Side-chain swaps in an antibody Fv designed against A-type ATP synthase subunit F

The target was A-type ATP synthase subunit F from Methanococcoides burtonii: MELAVVGSSEFVTGFRLAGIKKIYEAKSDELESVVTKVLKDSDVGIFVIHEDDFNKLPEILRDTLSESVDPTVVTLGGTGESSNLREKIKQSVGVDLWK

The starting Fv, numbered sequentially along each chain, was: VH: EVQLVESGGGLVQPGGSLRLSCAASGFTFSKHYMNWVRQAPGKGLEWVGEIRRRANGLTTHYAESVKGRFTISRDDSKNSLYLQMNSLKTEDTAVYYCARLVIVNSPDEPFEIYMDPWGQGTTVTVSS VL: DIVMTQTPLSLSVTPGQPASISCKSSQSLNEFQQLLASNWVLQKPGQSPQRLIYEKSNRLSGVPDRFSGSGSGTDFTLKISRVEAEDVGVYYCMQLTYPYTFGQGTKLEIK

This is the structural model for those sequences.
């Protein structure tokens, strides 16, 4: 099970610094394609996306992500840069993925 | 068993109206987008329209050929899909199928979106 | 609107021989639209349309392993490795970007 992050350069930088390997830097017009690739990746168990980017997706993809169990989808606000990034993800999914 | 059964077809004159029904069973109807697809005699398949879920505001989409004349609705308490057809034309003559849209997103199966099942169809004939 | 152009429109095949049906979209498709265009429907004589599951075992459908689908960009292909008498019918490709459209259909017959 792996964690994947999709978003702007600013959003993904904090995750990259926290050691996340599956980083998908995407512009708004690439979001549909990248999200589709993540949903096809059976190794991804946790999928993180900024709420602004989530809201740009076609409705059918938003519905899919909102109901997804595997991957578990985490929508986050803000830049994603934080000394507490690990804790924010833990609060959202209920487990510490870095253990 | 997942099943869809259409009814309400018949003979109607041009300019008339007709209401089709589709009864669903064997699945959680309220969680699925639902579609109408038609097939004129001897012709291929033509999409008529789709209705989404109550969670999505029951948004509807229509093929241009029927927009403004046809209305799709659903009643989740009755597991039923409806097609109200007004201002019918001879070119609306077809077998009308209902079909469920399925979104597969599970660890055991590839991510897919498709239509399954399809009903048996109900025949609408628009003729003078 | 995305138009799906199917070739051939009619196909006559000796039993046991392979068959291939091609479907081409009228415009470029992104990855999500390609997923939405990777759909095939079979209508057997006198029956309603049914979904064709062509890639793998599925506990719910039972589609034979001899069917396979592929596609990328604008081009989508359904292949039947060994045609059998039960495969007779009309095959439609289908795309699910609004407005949804079908190919014209390919009538498969046994020669």
């Amino acid at each position: 099970m792996e964690l994947a992050v999709v978003g702007s350069s600013e959003f993904v930088t904090g995750f990259r610094l926290a050691g996340i390997k599956k980083i998908y830097e995407a512009k708004s017009d690439e979001l549909e394609s990248v999200v589709t690739k993540v949903l096809k990746d059976s190794d991804v168990g946790i999928f993180v996306i900024h709420e602004d980017d989530f809201n740009k997706l076609p409705e059918i993809l938003r519905d899919t992500l909102s109901e997804s169990v595997d991957p578990t989808v985490v929508t986050l606000g803000g830049t994603g840069e934080s000394s507490n990034l690990r804790e924010k993800i833990k609060q959202s999914v209920g487990v510490d993925l870095w253990k | 068993e997942v099943q869809l059964v259409e009814s309400g077809g018949g003979l109607v004159q041009p300019g008339g109206s007709l209401r089709l029904s589709c009864a669903a069973s064997g699945f959680t109807f309220s969680k699925h987008y639902m579609n109408w697809v038609r097939q004129a005699p001897g012709k291929g398949l033509e999409w008529v329209g789709e209705i989404r879920r109550r969670a999505n505001g029951l948004t509807t989409h229509y093929a241009e050929s029927v927009k403004g004349r046809f209305t799709i609705s659903r009643d989740d308490s009755k597991n039923s899909l409806y097609l109200q057809m007004n201002s019918l034309k001879t070119e609306d003559t077809a077998v009308y199928y209902c079909a469920r849209l399925v979104i597969v997103n599970s660890p055991d199966e590839p991510f897919e979106i498709y239509m399954d099942p399809w009903g048996q169809g109900t025949t609408v004939t628009v003729s003078s | 609107d995305i138009v799906m152009t199917q070739t051939p429109l009619s196909l006559s095949v000796t039993p046991g021989q392979p068959a291939s049906i091609s479907c081409k979209s009228s415009q470029s498709l992104n990855e999500f639209q390609q997923l939405l265009a990777s759909n095939w429907v079979l209508q057997k004589p006198g029956q309603s349309p049914q979904r064709l599951i062509y890639e793998k075992s599925n506990r719910l459908s039972g589609v034979p392993d001899r069917f396979s689908g592929s596609g990328s960009g604008t081009d989508f292909t359904l292949k039947i490795s060994r045609v059998e008498a039960e495969d007779v019918g009309v095959y439609y490709c289908m795309q699910l970007t609004y407005p949804y459209t079908f190919g014209q259909g390919t009538k498969l017959e046994i020669k």

All structures and outcomes below were predicted by a model, and none was checked by experiment.

With heavy E112R, predicted affinity for the target probably fell below that of the starting design, the first parent. Neither side chain held a steady contact with the target. Elsewhere, target K40 traded its salt bridge with light E31 for one with light E55, and heavy E50 came near the like-charged target E59, so any cost may have been indirect.

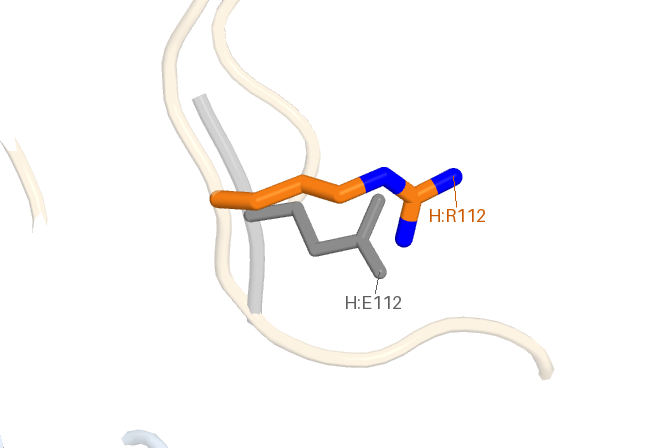
Heavy E112R is shown with no target residue near enough to draw; in close-ups, old side chains are gray, new ones orange and target residues blue. Each close-up shows one of several predicted models, with close polar atoms joined by dashes; a bond that most other predictions lack is treated as absent in the text.

For the heavy N56S + N105L + S106R + light N30S variant, computed binding strength shrank sharply. The model could not place it reliably on the target. In the parent, heavy N56, heavy N105 and light N30 had hydrogen-bonded to target D63, S68 and E32 respectively, so losing these amides was a plausible cause.

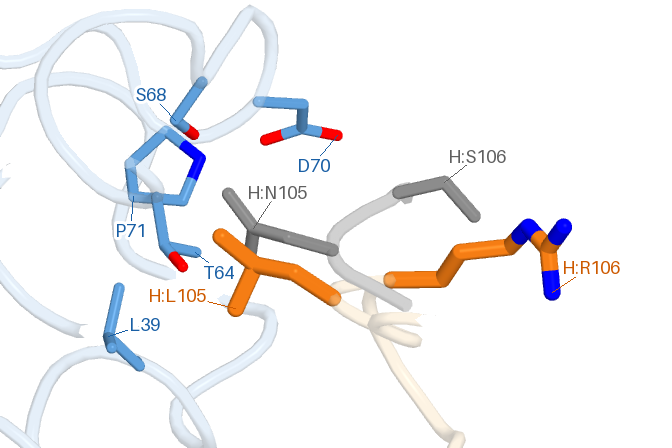
Heavy N105L + S106R is shown with target L39, T64, S68, D70 and P71.

For heavy Y33G + R53L + P107R + light F32K, modelled binding deteriorated greatly, and the docking became uncertain. The swaps removed aromatic rings from target I60, a salt bridge from target E67 and a proline from beside target D70. Lysine presumably suited the hydrophobic target I60 and L61 poorly, though no swap could be blamed alone.

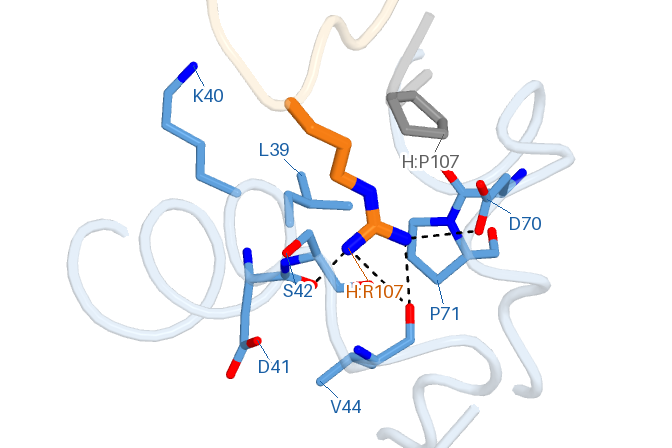
Heavy P107R is shown in a parent overlay near target K40, D41 and D70.

Given light N30Y, the variant was expected to fall far short of the parent in binding. The asparagine had hydrogen-bonded to target E32, whereas the tyrosine variant had no dependable placement. This lone swap suggested that the site needed a compact polar group and could not accommodate a ring.

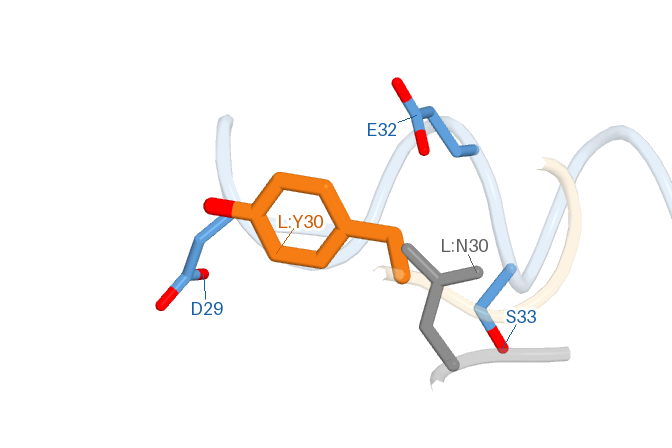
Light N30Y is shown with target D29, E32 and S33.

Per the model, heavy L58Y + S106T slightly enhanced recognition of the target. Neither position touched it steadily before or after, so the contacts did not explain the gain. This variant became the parent.

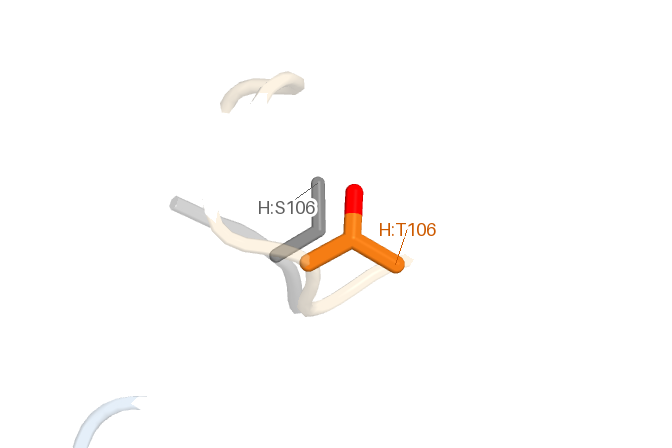
Heavy S106T is shown with no target residue in drawing range.

When the binder carried heavy Y33F + I103W + light F32V + L35Q, its predicted affinity fell steeply, and no clear complex emerged. Heavy Y33 had hydrogen-bonded to target D63, heavy I103 and light F32 had covered target I60, and light L35 had grazed target T36 and K40. Removing a hydroxyl while resizing the hydrophobic side chains may have spoiled the fit.

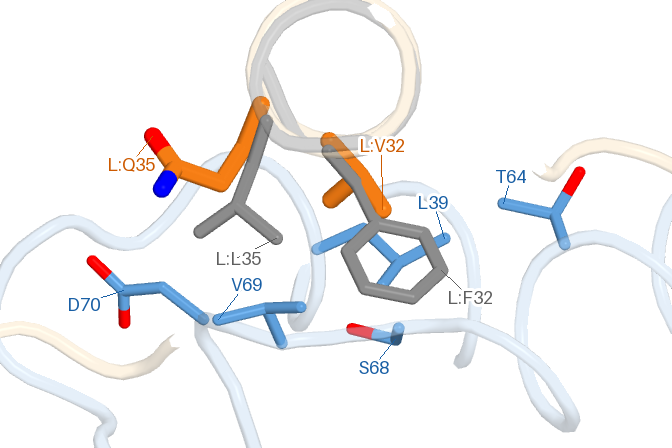
Light F32V + L35Q is shown in a parent overlay near target L39, T64 and S68.

For the heavy L101F + N105I variant, computed binding strength shrank greatly, leaving its position unresolved. Heavy L101 had only brushed target I60, while heavy N105 had rested on target T64 and hydrogen-bonded to target S68. An isoleucine side chain cannot make that bond, which may have contributed.

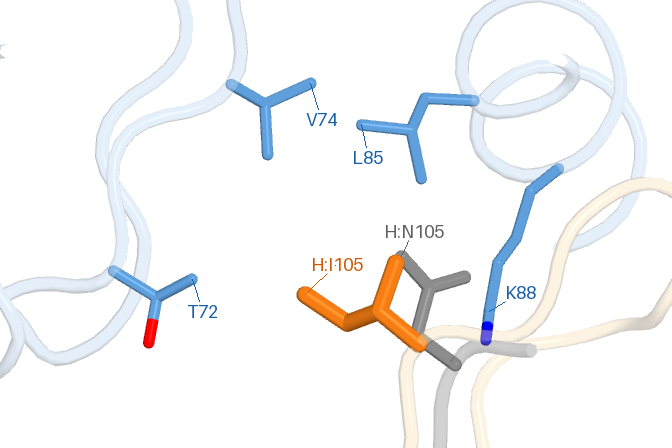
Heavy N105I is shown in a parent overlay near target T72, V74, L85 and K88.

For heavy F111P + light E31D, modelled binding deteriorated severely. Heavy F111 had nestled among target T36, L39, L61 and T64, and light E31 had engaged target S33, T36, K37 and K40. The Fv now docked differently, with the proline at target I46 and the aspartate at target G94. The smaller side chains probably could not hold the original site.

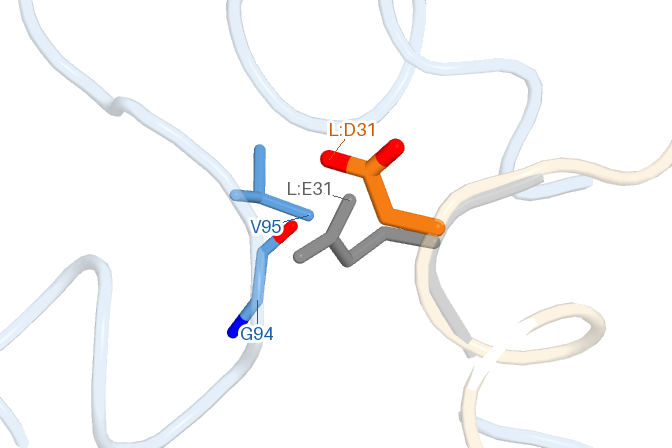
Light E31D is shown in a parent overlay near target G94 and V95.

Given heavy F111L + light F32W, the variant was expected to bind far more weakly than the parent. Of the target partners of heavy F111, leucine kept only T64. Tryptophan retained target E32, I60 and L61 but lost P58, and heavy N105 released target T64 and S68. Hydrophobic character alone was apparently insufficient without a matching shape.

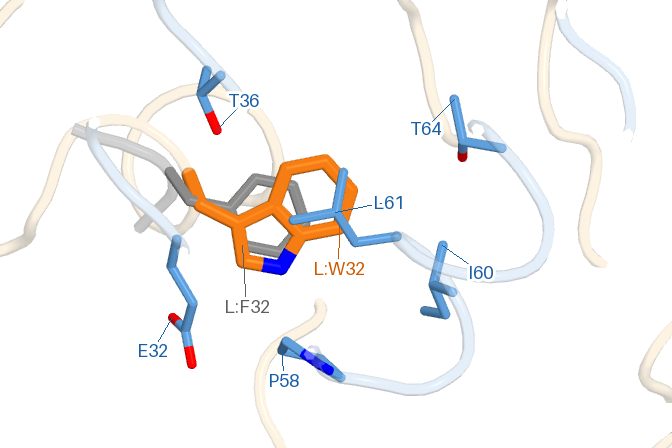
Light F32W is shown with target E32, P58, I60 and L61.

Per the model, heavy R54K + F111L + light F32W + T97G greatly impaired recognition. No trustworthy arrangement remained. Heavy R54 and light T97 had lacked steady target contacts, so replacing the same two phenylalanines again was the likelier cause.

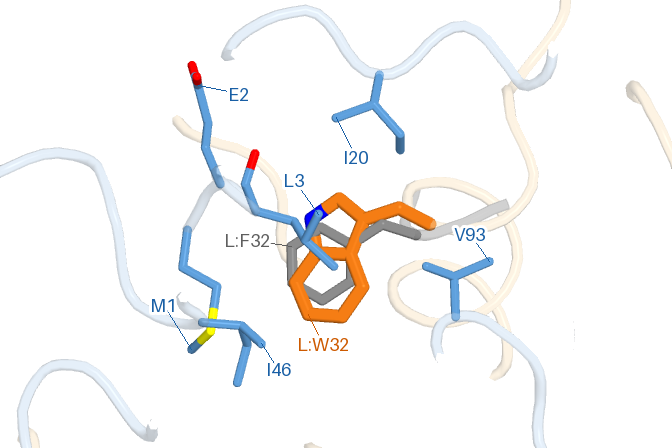
Light F32W is shown in a parent overlay near target L3, I20, I46 and V93.

With heavy R52Y, predicted affinity dropped sharply, and the Fv could not be placed with confidence. Arginine had lain against target E59 and formed a salt bridge with it. Neutral tyrosine cannot supply that pairing, suggesting that this acidic spot favored a flexible, positive side chain.

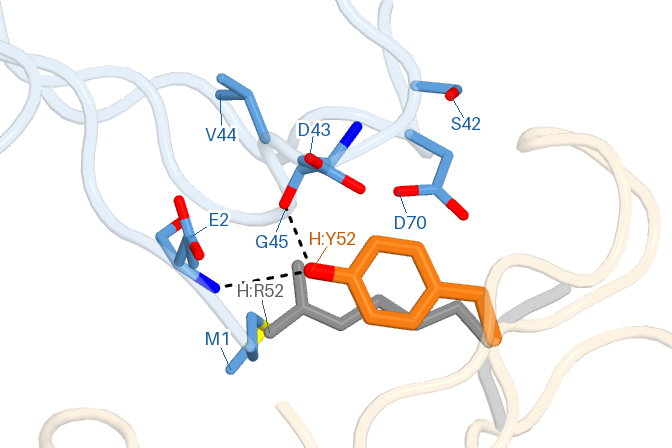
Heavy R52Y is shown in a parent overlay near target E2, D43 and D70.

For the heavy N56R + light N30S variant, computed binding strength shrank drastically, and the binding geometry was uncertain. Heavy N56 had hydrogen-bonded to target E59 and D63, and light N30 to target E32. Arginine may have been too long despite its complementary charge, or serine too short.

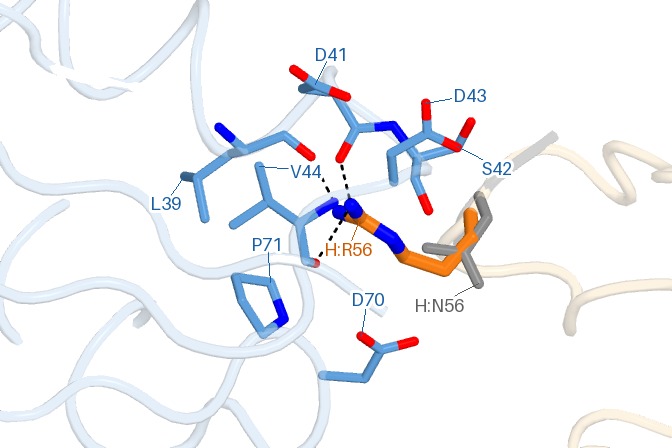
Heavy N56R is shown in a parent overlay near target D41, D43 and D70.

For heavy P107K + F111L + M115L + light K56A, modelled binding persisted about unchanged. Lysine added a salt bridge to target D70 and hydrogen bonds to the backbone of target S42 and V44. Heavy L111 kept the phenylalanine's partners, and the other two positions made no steady contact. Losses elsewhere, including the bond from heavy N105 to target S68, may have offset the gains. The parent was retained.

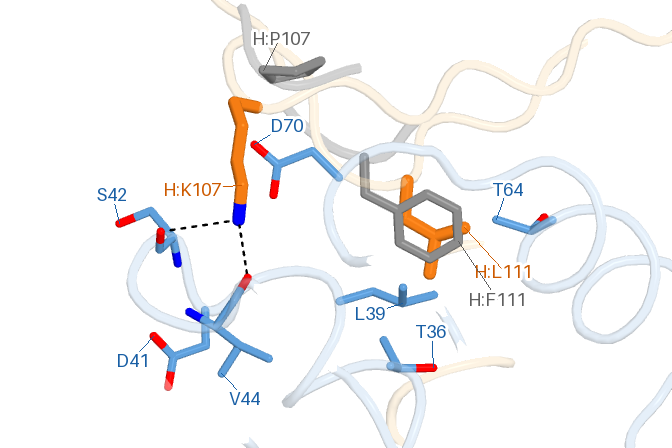
Heavy F111L + P107K is shown with target T36, L39, S42, V44, T64 and D70.

Given heavy R54K + I103T + E112Q + light Y100P, the variant was expected to surpass the parent in binding. Of these positions, only heavy 103 touched the target steadily, and threonine there kept target T64 while giving up I60. Heavy L101 now settled against target I60, and light N30 against target E32. Repacking may have helped, but no single swap could be credited. All four were carried forward.

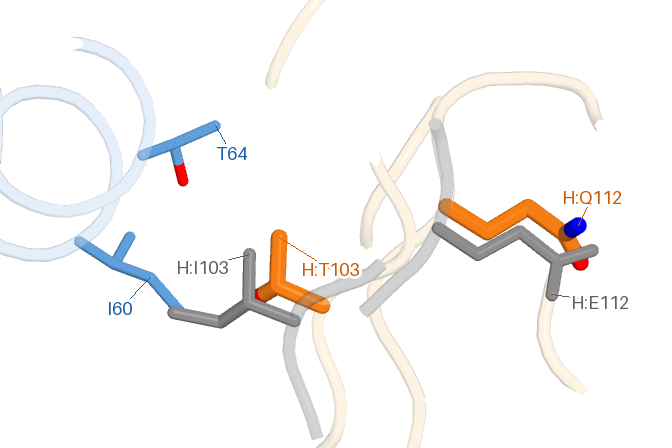
Heavy I103T + E112Q is shown with target I60 and T64.

Per the model, heavy P107K alone slightly enhanced recognition. Proline had merely rested against D70 in a target loop, whereas lysine kept that contact and added a salt bridge, the likely source of the gain. This variant became the parent.

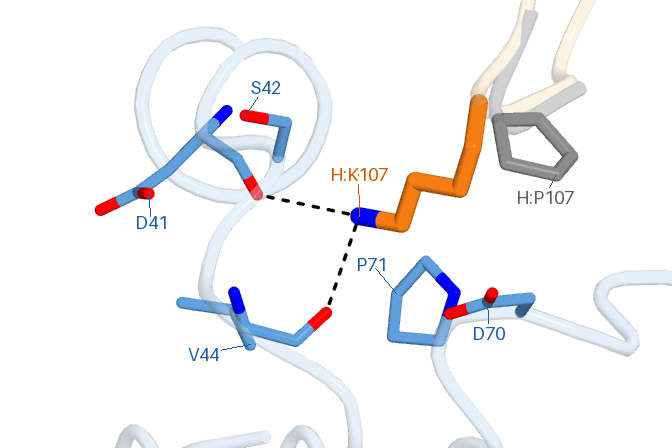
Heavy P107K is shown with target D41, S42, V44, D70 and P71.

When the binder carried heavy F111L + light P100Y, its predicted affinity fell steeply. Leucine held target L39 but lost T36, L61 and T64. Light 100 made no steady contact with either side chain, so the thinner packing seemed the likelier cause, although the restored tyrosine could have acted indirectly.

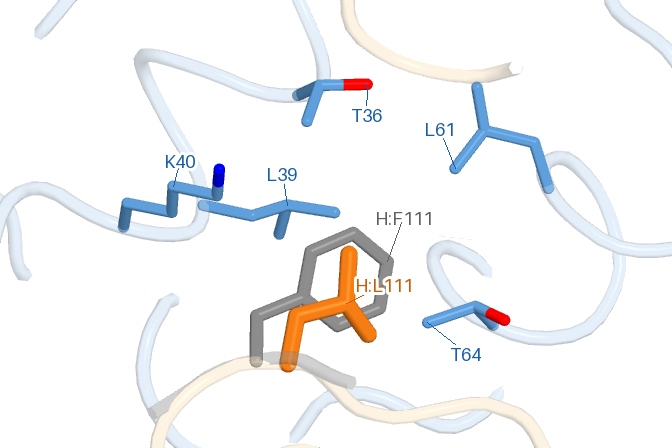
Heavy F111L is shown with target T36, L39, K40, L61 and T64.

For the heavy T103I + T106E + E109V + F111L variant, computed binding strength shrank. Isoleucine regained target I60, and heavy 106 and 109 still lacked steady contacts. Leucine again reached only target L39, a loss that may have outweighed the recovered contact.

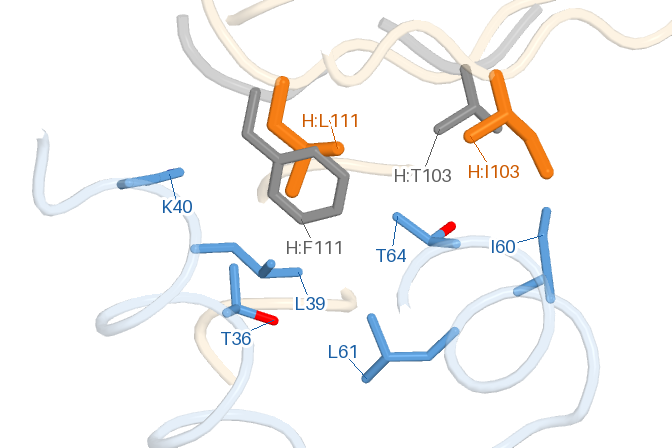
Heavy F111L + T103I is shown with target T36, L39, I60, L61 and T64.

For heavy L101F + D108T + F111L + light L60H, modelled binding deteriorated. Heavy L111 kept the phenylalanine's partners this time, and heavy 108 and light 60 stayed off the interface. Heavy F101 pressed against target I60, but heavy Y33, T103 and N105 lost target I60, T64 and S68 respectively. The added ring may have displaced its neighbors.

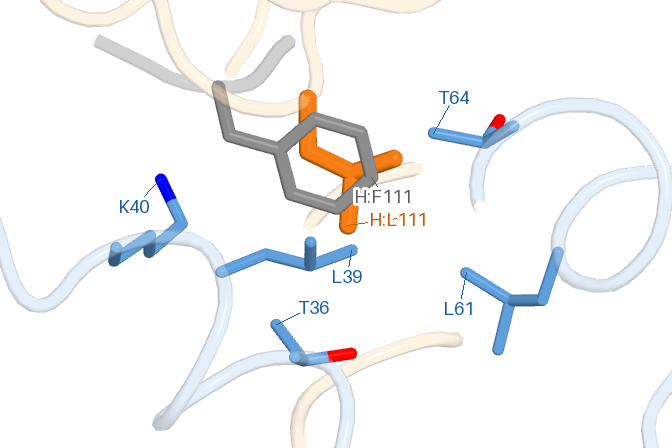
Heavy F111L is shown among target T36, L39, K40, L61 and T64.

The best design, predicted to bind far better than the start, carried heavy R54K + L58Y + I103T + S106T + P107K + E112Q + light Y100P: VH: EVQLVESGGGLVQPGGSLRLSCAASGFTFSKHYMNWVRQAPGKGLEWVGEIRRKANGYTTHYAESVKGRFTISRDDSKNSLYLQMNSLKTEDTAVYYCARLVTVNTKDEPFQIYMDPWGQGTTVTVSS VL: DIVMTQTPLSLSVTPGQPASISCKSSQSLNEFQQLLASNWVLQKPGQSPQRLIYEKSNRLSGVPDRFSGSGSGTDFTLKISRVEAEDVGVYYCMQLTYPPTFGQGTKLEIK

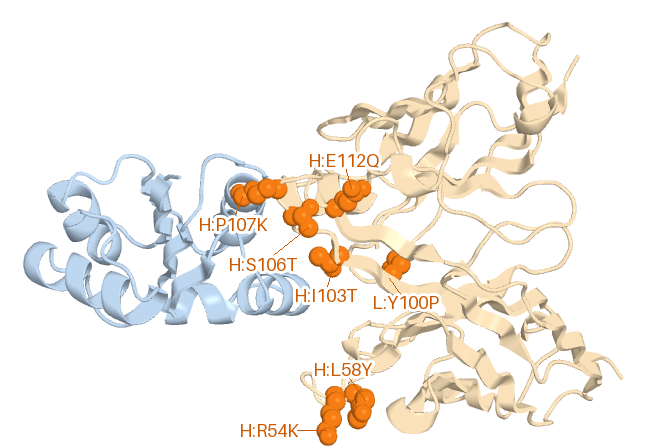
The final complex is shown with the target pale blue, the binder pale orange and side chains differing from the start as orange spheres.

Overall, the predictions favored a hydrophobic center bordered by polar and charged partners. Phenylalanine suited heavy 111, against target T36, L39, L61 and T64, and light 32, against target P58, I60 and L61. Positive side chains at heavy 52, 53 and 107 matched the acidic target E59, D63, E67 and D70, while light E31 paired with target K40. Heavy Y33 and the asparagines at heavy 56, heavy 105 and light 30 supplied hydrogen bonds, and a small threonine sufficed at heavy 103.

The clearest swaps to avoid were tyrosine at heavy 52 or light 30, each predicted to be very costly alone. Replacing either central phenylalanine or the heavy-chain contact asparagines was tried only in combinations, but it never accompanied a predicted gain and usually came with a large loss.